# Side-chain substitutions in a minibinder against a DUF305 domain-containing protein

The starting design was a helical minibinder of 71 residues, modelled with its first and second helices against a DUF305 domain-containing protein from Actinomycetes. All structures and binding outcomes described here came from computation, and none was measured experimentally.

Target sequence, possibly one domain of the protein: MNARRLTLPTITLPTLTLATLLIAGCATETDGHDAGHPESSSAPTSAGTTSTATEDAGAEAHNDADVAFAQGMVPHHAQAVEMADLVLAHDGSTLTDLAEQVKAAQQPEIDQLTEWLTAWGEEVPEGGGEHAAHGSEGMMSAEDMASLEAAQGEEFDLMWLEMMIEHHEGAIAMAQDEVDAGEHPDAVAMAEQIVSTQEAEVEAMRGMIADLEG

Starting binder sequence: QYLTAWSPDYLPRLRKRILKAGVKGPDRAYNPLAYYFRKAGRSDSPAARRALRFLRELDREVRERAREQRQ

The site was largely helical and rich in acidic residues. From binder helix 1, R13, R17 and K20 formed salt bridges among target E154, E155, E162 and E213. From helix 2, Y35 lay against target M159 and M163, while R38 and R42 paired with target D144. Each mutant was made from the running best and compared with it. Throughout, residues numbered up to 71 belong to the binder, and higher numbers to the target.

## Y10K

Y10, in helix 1, lay against target E162 and hydrogen-bonded to it. The predicted consequence of Y10K was weakened binding. The lysine only grazed E162, and the salt bridge from K20 to E154 was lost. The tyrosine's fit probably mattered more here than a complementary charge.

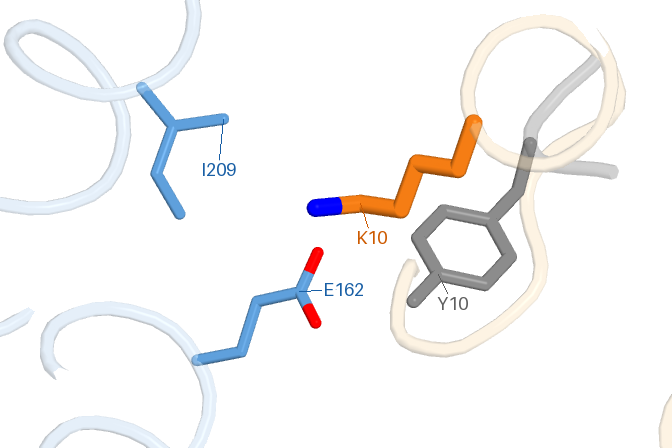
Y10K near target E162 and I209, with the old side chain in gray, the new one in orange and target residues in blue. These views use one predicted model apiece and draw its polar contacts as dashes; the text follows the consensus of the predictions, so the two can differ.

## V23A and R60A

Neither V23 in helix 1 nor R60 in helix 3 touched the target consistently. With both replaced by alanine, predicted affinity improved, and this mutant became the running best.

The alanines made no lasting contact either, but the binder shifted. A21 came to rest on target E155, K24 replaced R17 in a salt bridge to that glutamate, and R17 packed against E162, while Y30 left A150 and A151. The benefit seemed indirect and could not be assigned to either substitution.

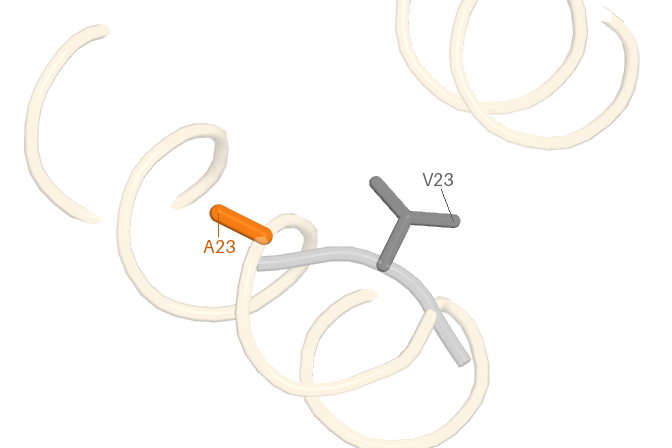
V23A, with the old binder superimposed on the new pose and no target residue near enough to draw.

## N31P

N31, in helix 2, rested on target S147 and hydrogen-bonded to its side chain and backbone. When N31P was modelled, it appeared to enhance binding, and it was carried forward.

The proline sat against A150 and A151, and Y36 gained a hydrogen bond to E162, although R17 no longer packed on that residue. A compact, nonpolar ring plausibly suited the small alanine patch, and it may also have stiffened the local backbone.

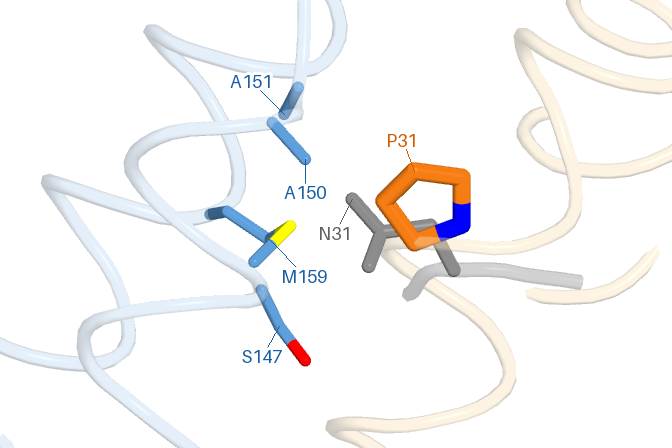
N31P with target S147, A150, A151 and M159.

## P32F and R38Y

In helix 2, P32 touched target M159. R38 lay along E143, hydrogen-bonded to its backbone and to S147, and formed a salt bridge with D144. With P32F and R38Y, predicted binding went down.

The phenylalanine spread across E155, L158 and M159, but the tyrosine kept only the packing on E143, and R42 lost its salt bridge to E166. The lost polar interactions may have outweighed the added packing, although the substitutions were not tested separately.

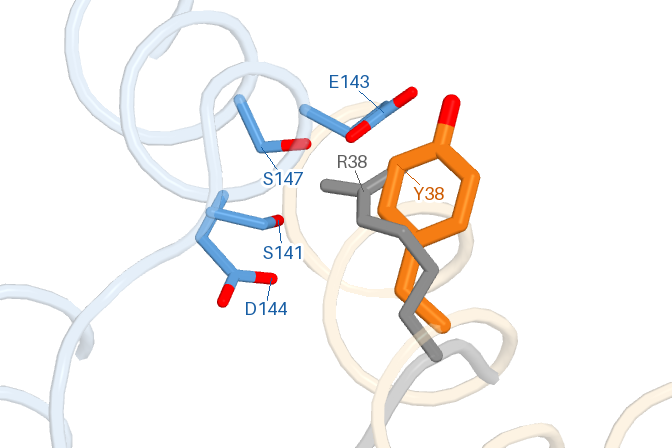
R38Y with target S141, E143, D144 and S147.

## Y35K

Y35 packed against target D144, M159 and M163 and hydrogen-bonded to E166. Upon Y35K, the complex was predicted to form far less readily. The binder could not be placed reliably, so no new contacts could be described. The methionines probably required a broad aromatic surface that lysine could not supply, despite the acids nearby.

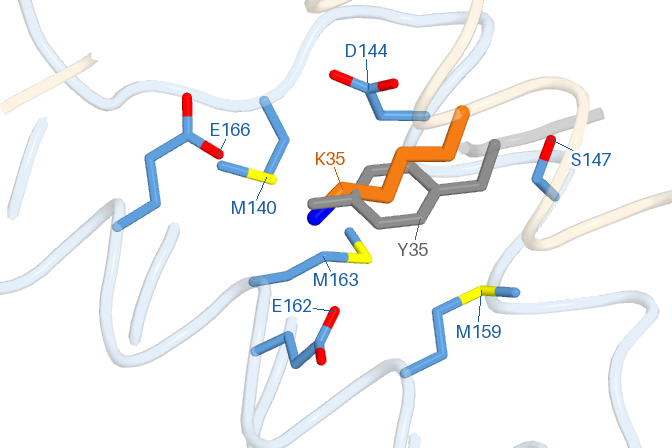
Y35K with target residues including D144, M159, M163 and E166.

## P32V and R38H

This mutant placed valine at P32, which touched target M159, and histidine at R38, which engaged E143, D144 and S147. It was predicted to bind about as strongly as the running best and was not adopted.

The valine reached E155 as well as M159, the histidine retained only packing on E143, and Y35 lost its hydrogen bond to E166. The arginine's polar network thus appeared dispensable in this combination, perhaps because the valine compensated.

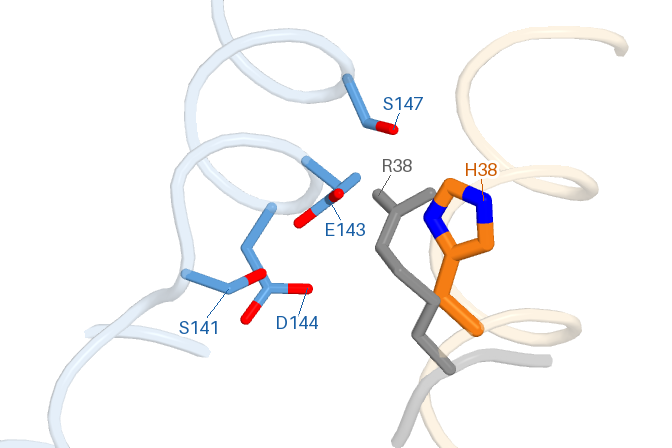
R38H with target S141, E143, D144 and S147.

## R28I and P31D

In helix 2, R28 lay against target Q152 and paired with E155, while P31 covered A150 and A151. The computed consequence of R28I with P31D was greatly weakened binding.

Neither new residue held a contact. The binder moved, returning Y30 to the alanine patch but parting A21 and K24 from E155, and Y36 from E162. Removing a positive charge near E155 and bringing a carboxylate toward a nonpolar patch were both plausible causes.

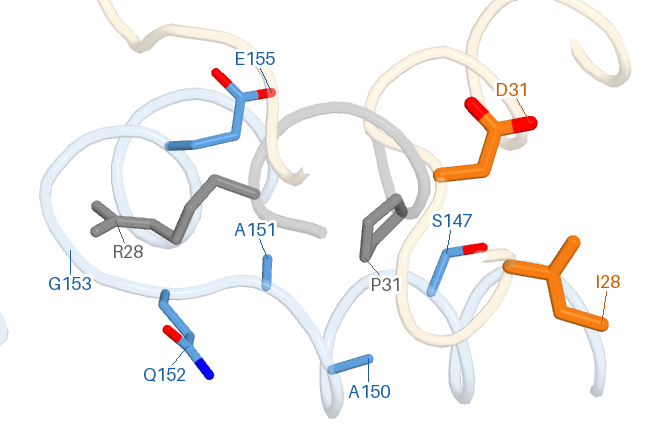
R28I and P31D with target residues including A150, A151, Q152 and E155.

## R17Y and Y36R

R17, in helix 1, packed against target L158 and formed salt bridges with E162 and E213; Y36, in helix 2, hydrogen-bonded to E162. Predicted affinity for R17Y with Y36R was compromised.

Y17 touched E154, L158 and L212 and hydrogen-bonded to the backbone of L212 and E213, while R36 paired with E155 and E162 and lay on M159. However, R13 lost its salt bridge to E213, as did K24 and R28 to E155. The new contacts apparently did not repay the disruption of existing charge pairs.

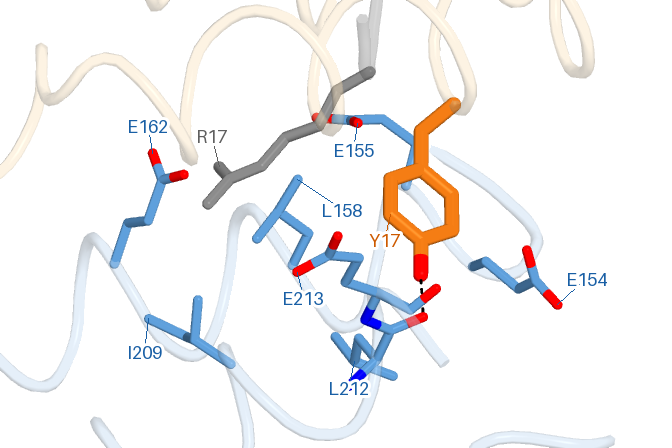
R17Y in the double mutant, with target residues including E154, E155, L158, E162, L212 and E213.

## R17Y

R17Y alone replaced the arginine that engaged target L158, E162 and E213, leaving Y36 in place. As modelled, it appeared to impair binding severely.

The tyrosine packed against L158, L212 and E213 and again made backbone hydrogen bonds, but the arginine's salt bridges were gone and K24 parted from E155. This suggested that position 17 needed a positive charge. By comparison, Y36R had softened the loss, possibly by restoring such a charge beside E162.

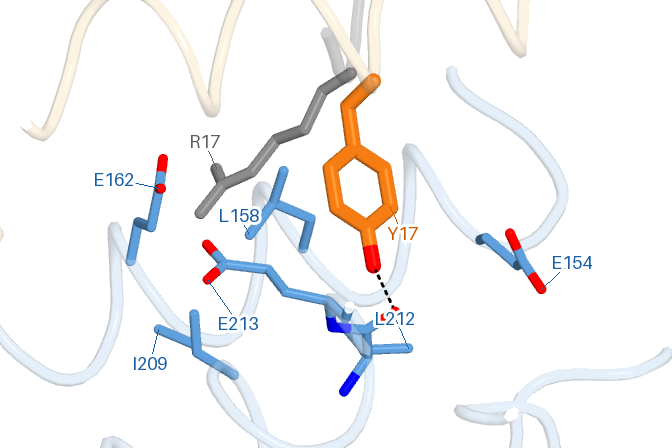
R17Y with target E154, L158, E162, I209, L212 and E213.

## L3Y

L3, in the N-terminal loop, had touched target E169 in the starting design but had no stable partner in the running best. With L3Y, predicted binding fell sharply.

The tyrosine merely brushed E162, and the pose changed. R17 gained a salt bridge to E155 and P32 met A151, but K24 and R28 lost E155, and R28 also left Q152. The larger ring may have favored a less suitable placement of the whole binder.

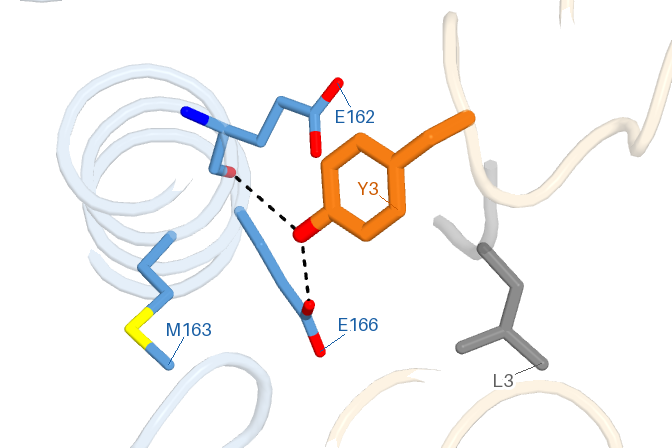
L3Y with target E162, M163 and E166, the old binder superimposed on the new pose.

## Y2E and R42M

The loop residue Y2 had no regular target contact, whereas R42, in helix 2, paired with D144 and E166. Upon Y2E and R42M, the complex was expected to form less readily.

Neither replacement engaged the target. In a shifted pose, Q1 hydrogen-bonded to E169, R17 took over E155 from K24 and R28, and R28 left Q152. Loss of the R42 salt bridges was a likely cause, although an added negative charge could also have been unfavorable against this acidic target.

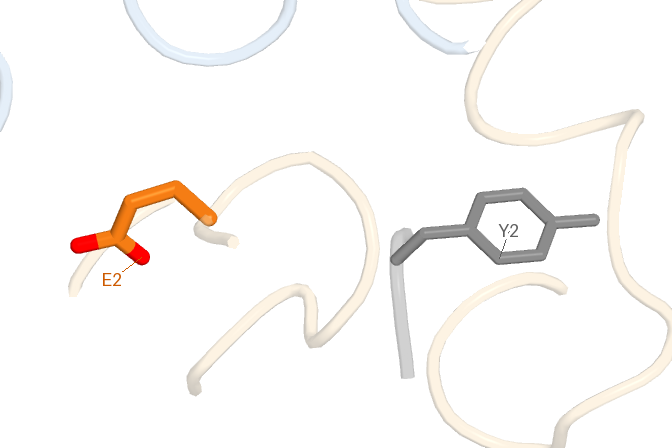
Y2E, with the old binder superimposed on the new pose and no target residue near enough to draw.

## A34D and R38N

These helix 2 substitutions replaced A34, which grazed target S147, and R38, which held E143, D144 and S147. The mutant was predicted to bind far more weakly than the running best.

The aspartate found no steady partner, and the asparagine scarcely reached D144. As the binder shifted, R17 and P31 met E155 in place of A21, K24 and R28. Removing a positive charge while adding a negative one may have left this face poorly matched to E143 and D144.

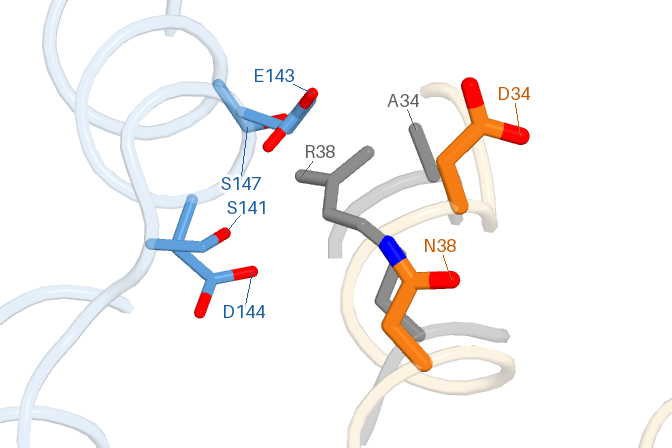
A34D and R38N with target S141, E143, D144 and S147.

## A21K and R42Q

A21, in helix 1, rested on target E155, and R42 formed salt bridges with D144 and E166. The predicted consequence of A21K with R42Q was much weaker binding. No dependable arrangement of the complex emerged, so contacts could not explain the result. Crowding at position 21 and loss of charge at position 42 were both possible.

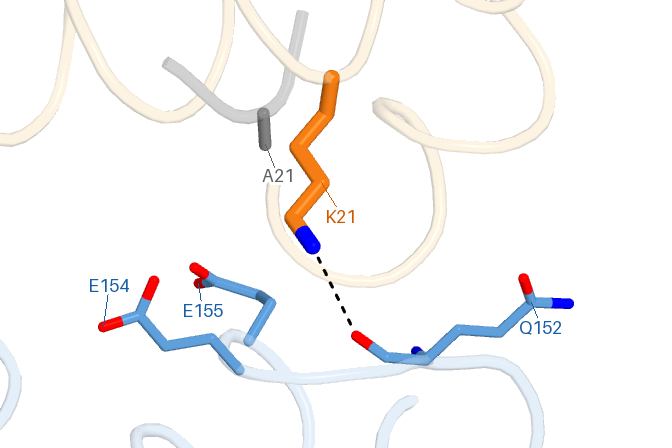
A21K with target Q152, E154 and E155.

## Y30K and A34D

In helix 2 of the running best, Y30 had no persistent target contact and A34 only skimmed S147. Computed affinity for Y30K with A34D improved, and both substitutions were carried forward.

K30 likewise had no steady partner and D34 still only skimmed S147, so the contacts did not explain the gain, and neither substitution could be credited alone. Since A34D was tolerated here, its earlier outcome probably depended on the pairing with R38N.

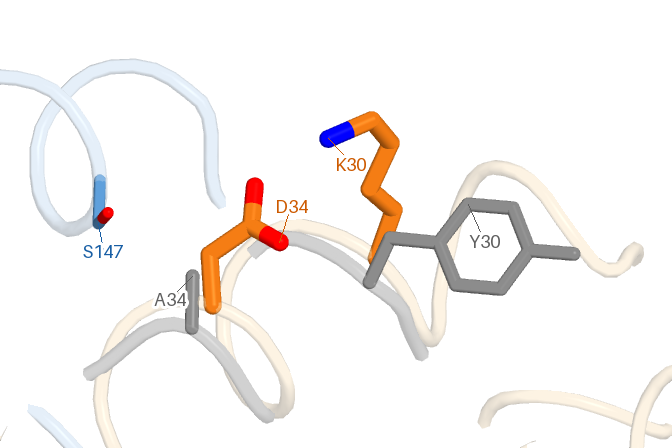
Y30K and A34D with target S147.

## T4S

T4, in the N-terminal loop, made no lasting contact with the target. When modelled, T4S appeared to leave binding essentially unaffected, and threonine was retained. The serine was equally unengaged, which suggested that the missing methyl group had contributed little.

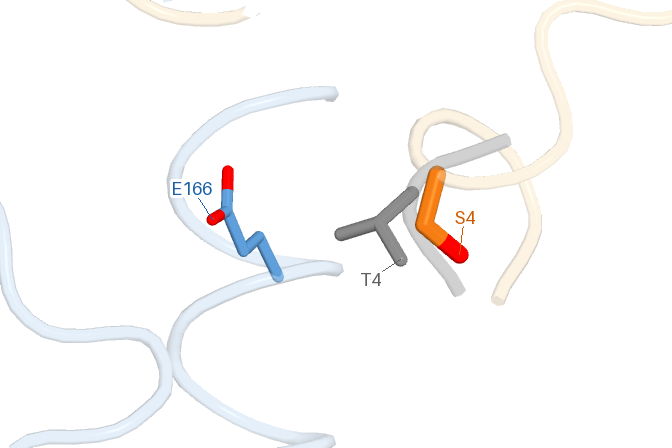
T4S with target E166.

## F37L

F37 lay in helix 2 without a steady target partner. With F37L, predicted binding stayed about the same, and the running best was kept. The leucine did not engage the target either, and a smaller hydrophobic residue presumably served equally well there.

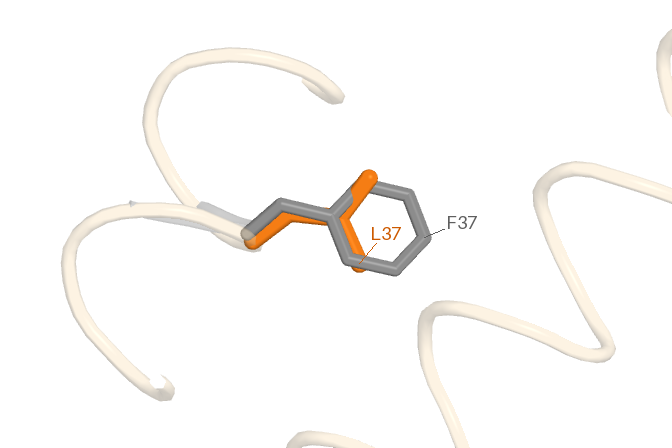
F37L, with no target residue near enough to draw.

## The design carrying V23A, Y30K, N31P, A34D and R60A

The overall best design combined these substitutions. It was predicted to bind far better than the starting design, and its interface was modelled with confidence.

Final binder sequence: QYLTAWSPDYLPRLRKRILKAGAKGPDRAKPPLDYYFRKAGRSDSPAARRALRFLRELDAEVRERAREQRQ

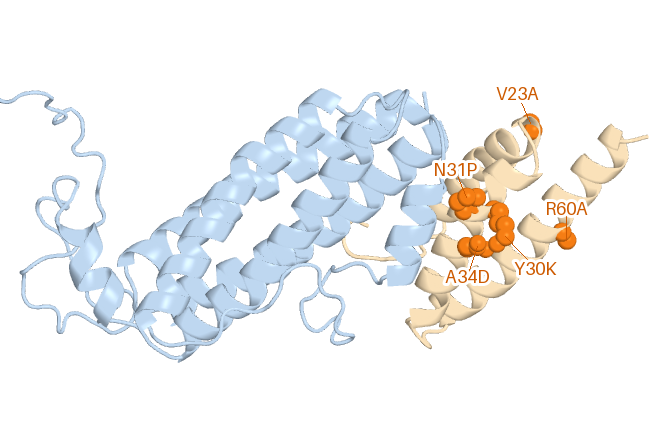
The final complex, with the target in pale blue, the binder in pale orange and side chains that differ from the start as orange spheres.

The predictions favored a binder that surrounded the target's small nonpolar patches with positive charge. On helix 1, this meant arginine at position 17 for E162 and E213, supported by R13 at E213, K20 at E154 and K24 at E155, where A21 also packed. On helix 2, R28 paired with E155, R38 with D144 and R42 with E166. Among these charges, the models preferred proline at position 31 against A150 and A151, and tyrosine at position 35 against M159 and M163. P32 added packing on E155 and M159, while Y10 and Y36 hydrogen-bonded to E162.

The predictions argued against exchanging Y10 or Y35 for lysine merely because the target was acidic, and against tyrosine at position 3 or 17. Mutants that lost R28, R38 or R42 generally fared worse, although each carried another substitution and R38H with P32V was tolerated. Many unfavorable mutants also broke the link from K24 to E155, and some gains came from residues with little or no target contact, so the models favored judging each substitution by its effect on the whole interface.